# A helical minibinder against the anti-sigma F factor antagonist

Let's begin with an arginine. It projects from a helix of our target, the bacterial anti-sigma F factor antagonist, and three residues of the starting minibinder gathered around it. Nothing here was measured: the structures and outcomes are all computed, and any change in binding is a model's prediction.

Here is the target: MLHYEIQGDSLIIYIKDELDHHAVTYLRETSDRLIEAGNVKNIVFDFKDVSFMDSSGIGLIMGRYKKVMFIGGKAAVTNVGNAVDRIFKISGLYKIIEKYDTIQEALYENRI

And here is the starting binder: PEEILEKVRKIDKKFKILAPLFASFFKNQKKQFEELVEDPEATKEEILKMALEIIYWVYEFKEFFPEDLEELERLYEKFKQ

This is the structural model for those sequences.
Amino acid sequence: MLHYEIQGDSLIIYIKDELDHHAVTYLRETSDRLIEAGNVKNIVFDFKDVSFMDSSGIGLIMGRYKKVMFIGGKAAVTNVGNAVDRIFKISGLYKIIEKYDTIQEALYENRI
Amino acid sequence: PEEILEKVRKIDKKFKILAPLFASFFKNQKKQFEELVEDPEATKEEILKMALEIIYWVYEFKEFFPEDLEELERLYEKFKQ
Repeated sequence: MLHYEIQGDSLIIYIKDELDHHAVTYLRETSDRLIEAGNVKNIVFDFKDVSFMDSSGIGLIMGRYKKVMFIGGKAAVTNVGNAVDRIFKISGLYKIIEKYDTIQEALYENRI
Repeated sequence: PEEILEKVRKIDKKFKILAPLFASFFKNQKKQFEELVEDPEATKEEILKMALEIIYWVYEFKEFFPEDLEELERLYEKFKQ
């Protein structure tokens, strides 16, 4: 089960275990609903507990970035482990999405 | 699997025009799939898994590829059978 919270206008998604097509389905539905309701401008994906990610996960992150970018928001990733970090570097993800060590740092920078 | 790859290549070309900011990311997905399909050691299950990942990836951009996504899904199910 995926856990999330909203702080201000930022949606924080705590990804647990695997970011695969099952998780992608639930995350997409939840984030679409929250963004379309007008409560959310920015999104933070927390990878602290992530053990596996496939390319559907990269697609999800890109899709969420596209969606919030359209309304002037930002997307960020936090607590990225070495394996996921390598995937993000190779894919070029960090050219458009910021990495922060902690959720607090991501929320502070998105506020500015 | 060749029909799926052919469709993925067409989508890649359209990405360069319709969603250029994201085109390099999809190009990388296409290249990985090409390598898998061309690998004589690749299993049907491995090819199906990556094809499904690509379908989920393309779904995020479905406003640009509604007909192509439908056809990709059909080809996937055909190959799965």

That arginine was the target's R28. The binder's third helix met it with Y56, Y59 and E60, and also reached target H21, S55 and K66. The second helix laid L21, F22 and F25 across a largely hydrophobic patch around target M62.

A script chose the swaps, always in the binder, and each design was built on and compared with the best so far, which I'll call the incumbent.

## Around the target's S55 and S56

The first swap was Q29V, on the second helix, and the modelled interface improved. The glutamine had hydrogen-bonded to target S55, whereas valine made no steady contact, and binder E53 also lost a hydrogen bond to that serine. Those losses don't explain the gain, but V29 was carried forward.

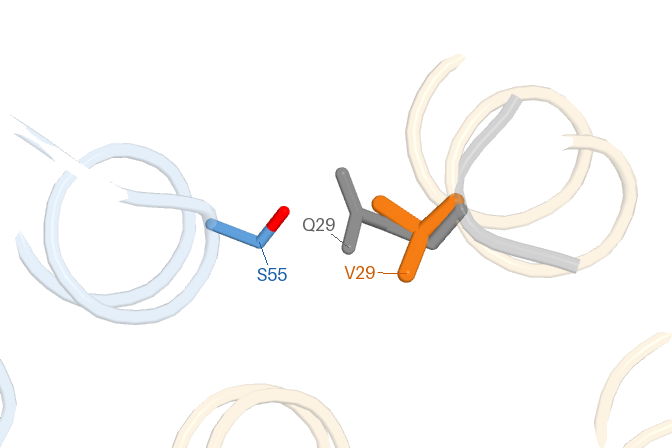
Q29V beside target S55, with the old side chain gray, the new one orange and target residues blue. Throughout, dashed lines are the polar contacts of just the one model drawn; the description keeps to bonds found in a majority of the models.

With E53M, Y56F and Y59G on the third helix, computed binding went down sharply. The model could no longer place the binder with confidence. E53 had hydrogen-bonded to the backbone of target S55, Y56 had rested against target H21 and S56, and Y59 against target R28. All three polar groups went at once, so we can't assign the blame.

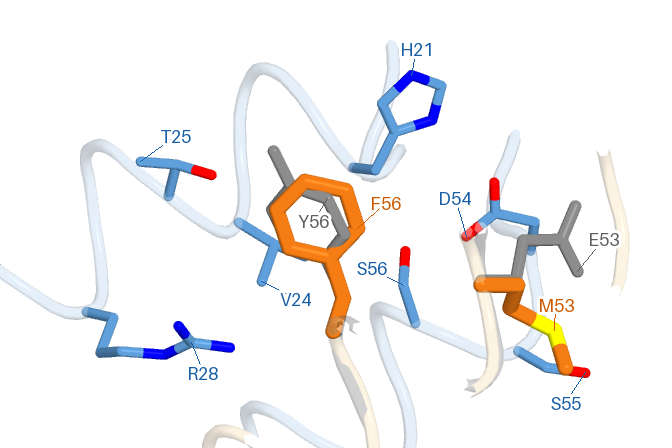
Y56F and E53M with target H21, R28, D54, S55 and S56.

Y56N, W57L and F61Y, on the same helix, made a design far less likely to bind, by the model. Again there was no reliable docking. W57 had covered target S55, G59 and M62, and F61 had touched target M62 and K66. Shrinking two aromatics and adding a hydroxyl to another may have disrupted that packing.

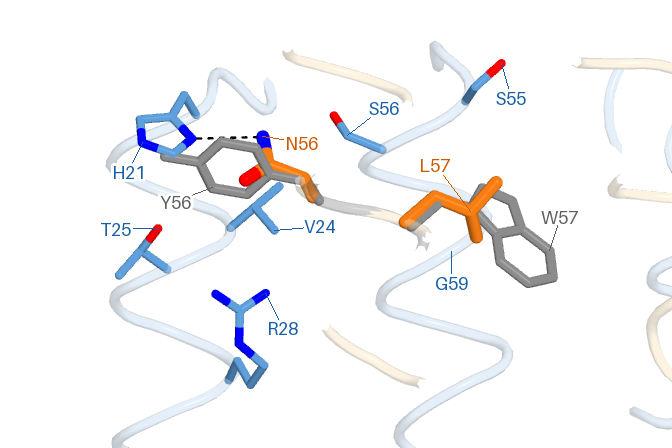
Y56N and W57L with target H21, R28, S55, S56 and G59.

Next came S24P on the second helix, with K49Q and W57F on the third, and computed binding went up. Position 24 had no steady contact before or after, and 49 only grazed the target. At 57, phenylalanine sat against target I58 and G59, giving up tryptophan's contacts with S55 and M62. The smaller ring may have fitted better, though it wasn't tested alone. All three swaps entered the incumbent.

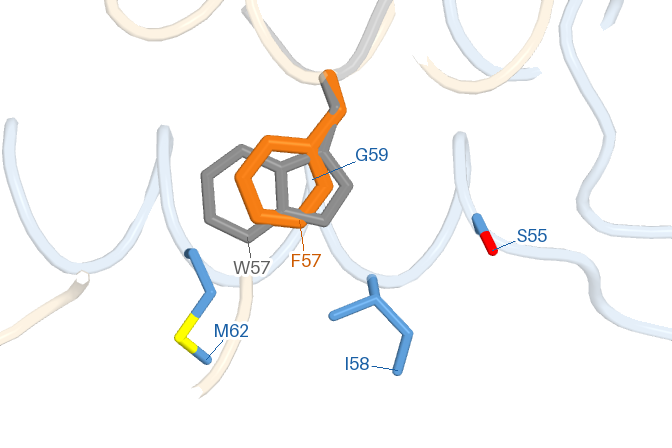
W57F with target S55, I58, G59 and M62.

After E53Y alone, the modelled interface deteriorated severely. No convincing arrangement of the two proteins remained. The glutamate had looked awkward beside the like charge of target D54, yet it had hydrogen-bonded to the target's S55 backbone. I'd infer that the bond mattered, that the ring was too bulky, or both.

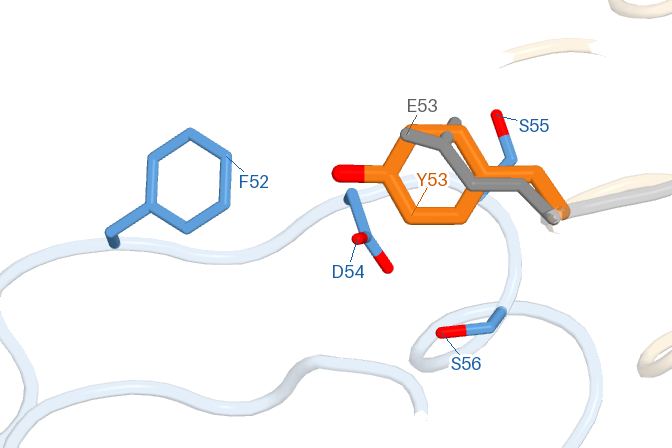
E53Y, laid onto the earlier design's pose, with target F52, D54, S55 and S56.

## The hydrophobic patch and the target's R28

L21I and F25T on the second helix, joined by Y59E on the third, lowered computed binding. Position 21 moved from target M69 to I96. F25 had spread over target I58, M62, S91, G92, L93 and I96; threonine kept M62 and S91 and hydrogen-bonded to the latter's backbone. E59 formed a salt bridge with target R28. The new polar contacts apparently didn't offset what was lost.

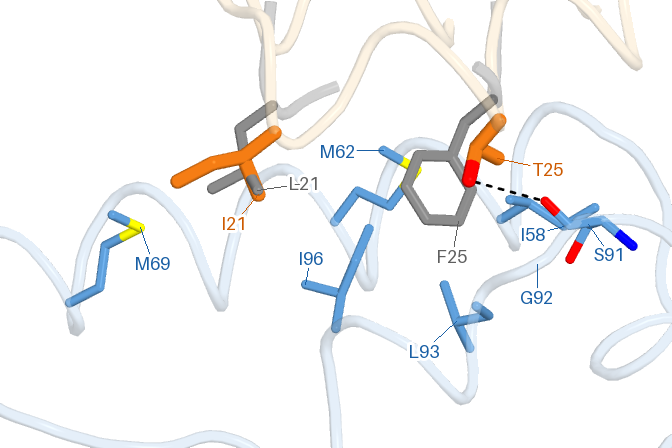
F25T and L21I with target I58, M62, M69, S91 and I96.

Pairing Y59E with F64D, also on the third helix, left the binder much less likely to bind, by the model. E59 again paired with target R28, and D64, replacing a phenylalanine with no steady target contact, paired with target K66. But binder E60 lost its backbone hydrogen bond to that lysine, and binder E63 lost its salt bridge. The new acid may simply have competed for an occupied partner.

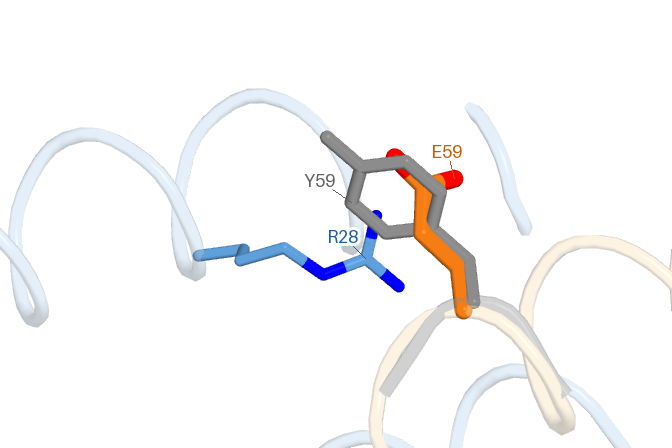
Y59E beside target R28.

What about Y59E by itself? The modelled interface deteriorated, though less than with the pair, which suggests F64D had added a cost. Glutamate still touched target R28 and gained the salt bridge. Perhaps a ring lying against the arginine was worth more than another exposed charge, since binder E60 already supplied one.

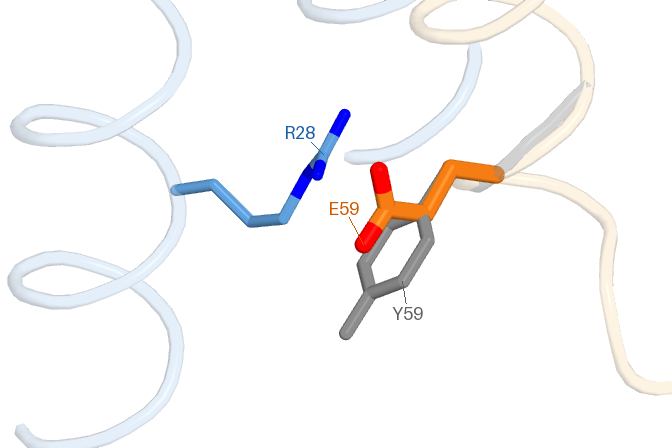
The lone swap Y59E with target R28.

Computed binding fell a long way with F25V, Y56G and Y59E. Valine kept target M62, S91 and G92 but lost I58, L93 and I96. Glycine barely reached target H21 and S56, where tyrosine had packed, and E59 bridged to target R28 as before. Stripping side-chain surface from both helices probably compounded the cost of Y59E.

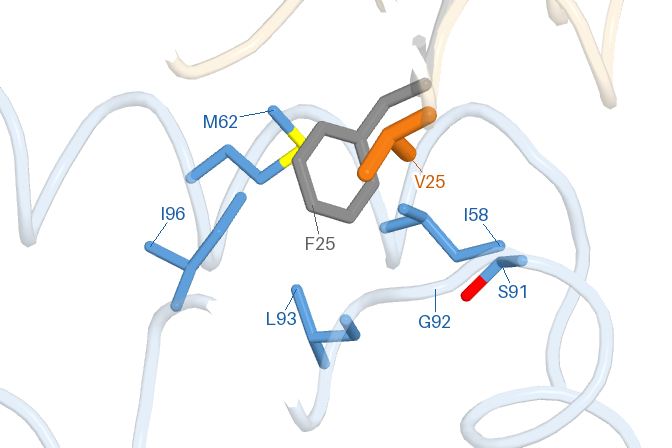
F25V with target I58, M62, S91, G92, L93 and I96.

Then came F25T with N28F, a turn apart on the second helix, and the design was more likely to bind, by the model. T25 traded the ring's broad coverage for contact with target M62 and a hydrogen bond to the target's S91 backbone. F28 settled onto target I90 and S91, which asparagine had only brushed, while binder L21 and F22 both gained target I96. Moving the aromatic along the helix may have made up for the smaller residue at 25. The pair joined the incumbent, with the credit shared.

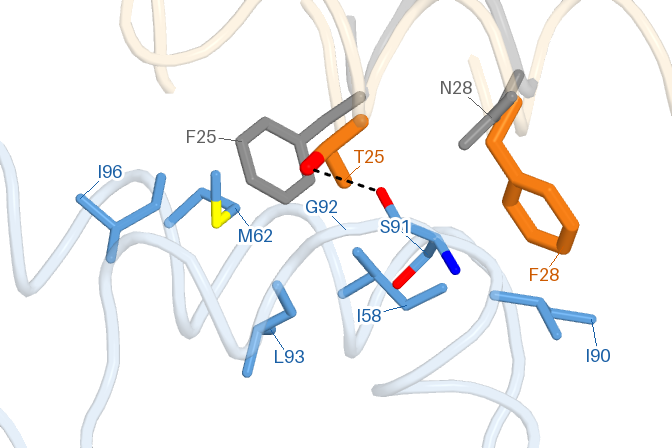
F25T and N28F with target I58, M62, I90, S91 and I96.

The modelled interface deteriorated badly with T25W, V29Q and Y56E. Tryptophan touched target I58 and S91 but gave up threonine's hydrogen bond, and binder F28 lost target S91, hinting at crowding. Q29 scarcely met target S55, against which valine had by now been packing. E56 hydrogen-bonded to target H21 and formed a salt bridge with target R28, but those additions did not rescue the combination.

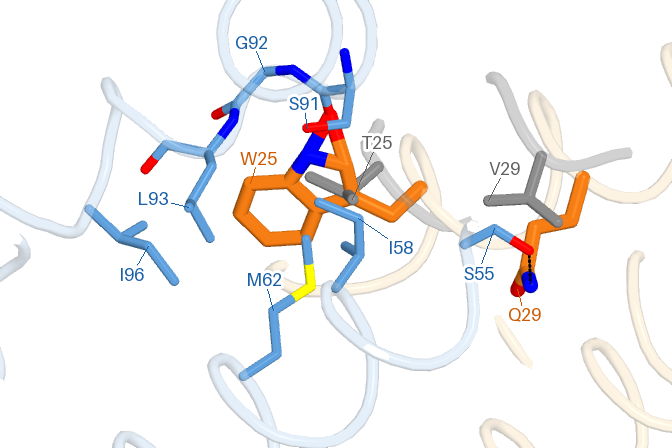
T25W and V29Q with target S55, I58, M62 and S91.

## From the target's D54 to its H21

With L21Y and E53A, computed binding went down. Tyrosine kept target I96 and exchanged M69 for Y65. Alanine fitted against target D54, S55 and S56, removing the charge repulsion but also the hydrogen bond to the S55 backbone. The complex stayed in place, so position 53 seemed to accept a small residue more readily than a ring, although either swap could have caused the decline.

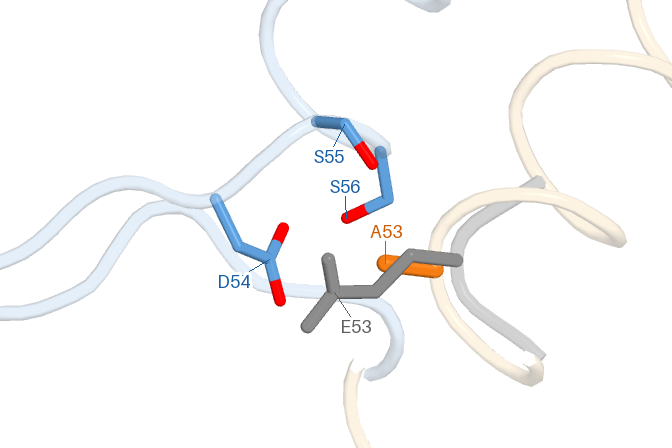
E53A with target D54, S55 and S56.

L21V together with E53Y was far less likely to bind, by the model. Leucine had spanned target M69 and I96, but we can't say what valine did, because the binder had no dependable position. E53Y had done the same on its own earlier, making it the likelier cause.

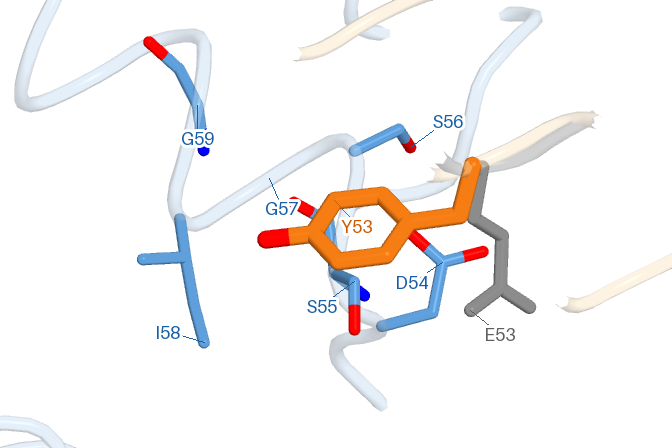
E53Y, laid onto the earlier design's pose, with target D54 through G59.

Three swaps along the third helix, L52M, F57H and E60T, sent computed binding steeply down. The model found no placement it could trust. L52 had touched target H21, F57 had covered target I58 and G59, and E60 had formed salt bridges with target R28 and R64. Histidine is more polar than phenylalanine, and threonine is short and uncharged, so either was a plausible culprit.

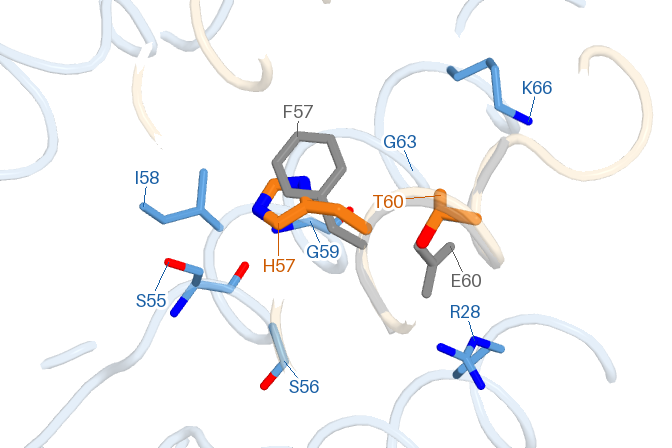
E60T and F57H, laid onto the earlier design's pose, with target R28, I58, G59, G63 and K66.

Y56W was a single swap, and the modelled interface deteriorated greatly. Tryptophan kept target H21 and S56, reached target D20 and added a hydrogen bond to H21. But look at its neighbours: binder L52 lost target H21, and binder E53 lost its bond to the target's S55 backbone. The larger ring seems to have made its contacts at their expense.

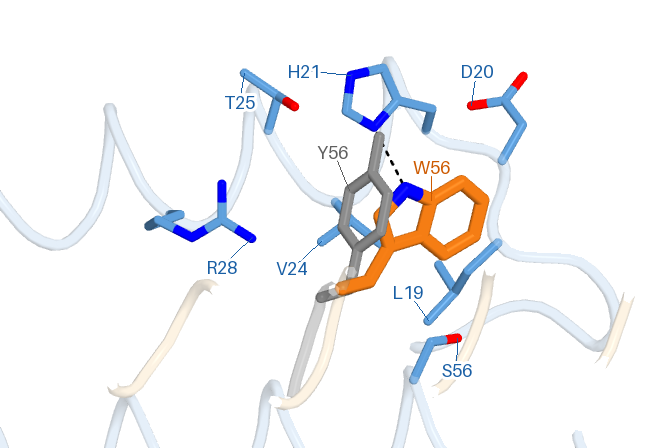
Y56W with target D20, H21, V24, R28 and S56.

F28L, Q49N and Y56T produced a large drop in computed binding. Leucine still met target I90 and S91, N49 lost glutamine's faint contacts, and threonine touched target H21, V24 and S56. Elsewhere, binder L21 let go of target M69, and binder E53 stopped packing against target S55. Smaller side chains may have reached the same partners while covering them less well.

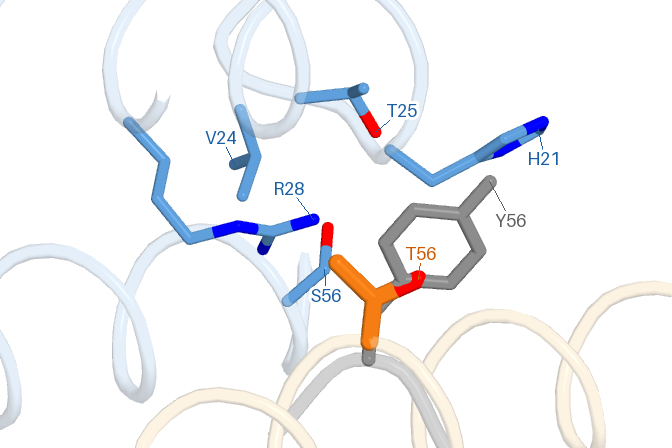
Y56T with target H21, V24, T25, R28 and S56.

With K27S, F28L and Y56H, the binder was again much less likely to bind, by the model. Position 27, on the second helix, had no steady target contact either way. L28 kept target I90 and S91, histidine kept target H21 and S56, and position 56 gained a backbone hydrogen bond to target R28. Binder L21 once more lost target M69. The contacts explain little of so large a fall, and I can't separate the swaps.

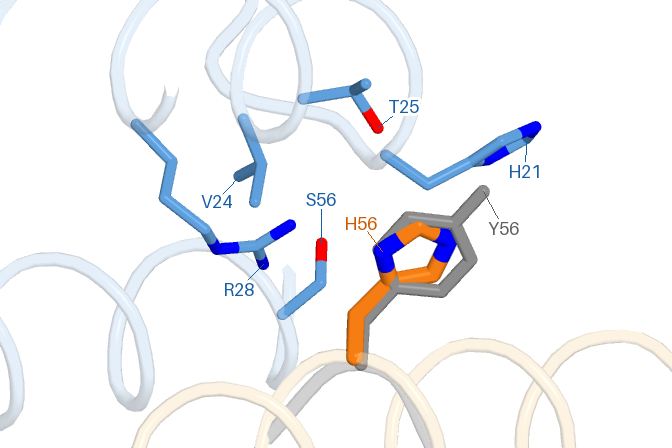
Y56H with target H21, V24, T25, R28 and S56.

## Beside the target's R28

Y59F left computed binding essentially unchanged, and the incumbent kept its tyrosine. Phenylalanine lay against target R28 just as tyrosine had. Set beside the decline with glutamate, this suggests that the ring was the useful part and the hydroxyl was dispensable.

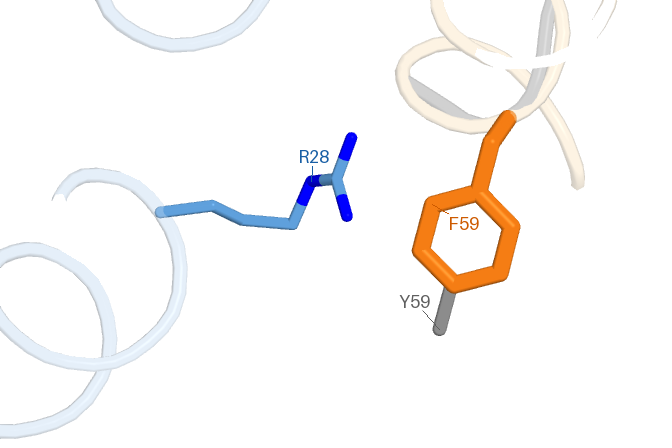
Y59F beside target R28.

With E60Y, the modelled interface deteriorated drastically. Tyrosine still packed against target R28, G59, L60 and G63, and even hydrogen-bonded to the backbone of target V24. Gone, though, were the salt bridges to target R28 and R64, the backbone hydrogen bond to target K66, and binder E53's bond to the target's S55 backbone. A neutral ring apparently couldn't replace an acid serving two arginines.

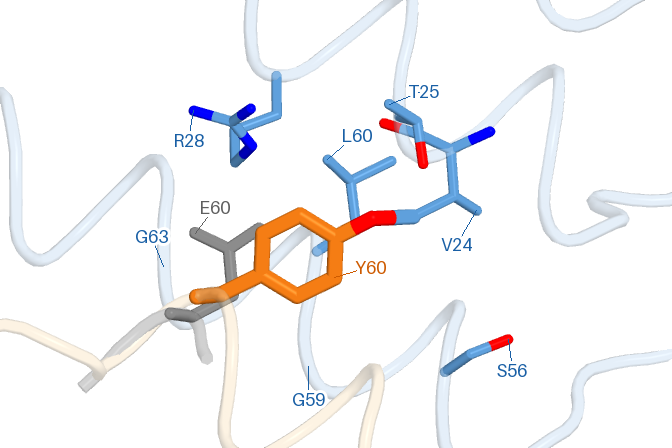
E60Y with target V24, R28, G59, L60 and G63.

## The whole interface

The best design overall was the one that took in F25T and N28F, on top of Q29V, S24P, K49Q and W57F. Its interface was modelled with confidence, and its predicted binding was far better than that of the start.

Here is its sequence: PEEILEKVRKIDKKFKILAPLFAPTFKFVKKQFEELVEDPEATKEEILQMALEIIYFVYEFKEFFPEDLEELERLYEKFKQ

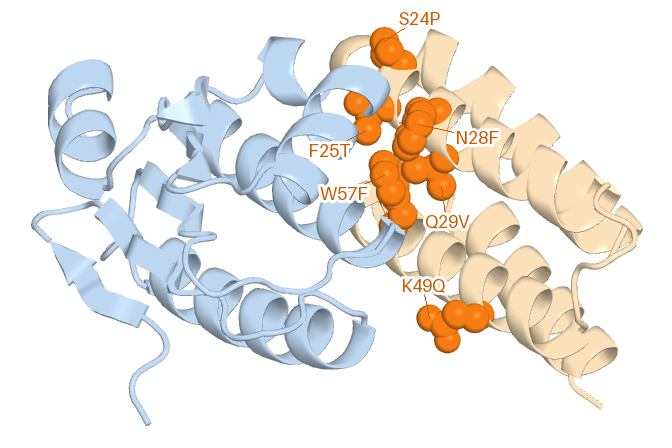
The final complex, with the target pale blue, the binder pale orange and side chains changed from the start as orange spheres.

So what does this target want from a binder? On the third helix, the predictions favored glutamate at 60 for target R28 and R64, and an aromatic ring at 59 against R28. They favored tyrosine at 56 against target H21 and S56, and glutamate at 53 to bond with the target's S55 backbone, despite the nearby D54. Hydrophobic L52, F57 and F61 completed that face, with E63 pairing with target K66, though none of these was tested alone.

On the second helix, the predictions favored threonine at 25 together with phenylalanine at 28, supplying a backbone hydrogen bond and hydrophobic cover around target I90 and S91. Valine was preferred to glutamine at 29, while L21 and F22 covered the patch formed by target M62, Y65, M69 and I96.

The model argued against tyrosine at 53 or 60, tryptophan at 56, and extra acids at 59 or, probably, 64. Every design that replaced Y56 fared much worse, although most carried other swaps too. Be wary, then, of counting a new salt bridge or hydrogen bond as progress: here it often came with lost packing or lost contacts next door, and with weaker predicted binding.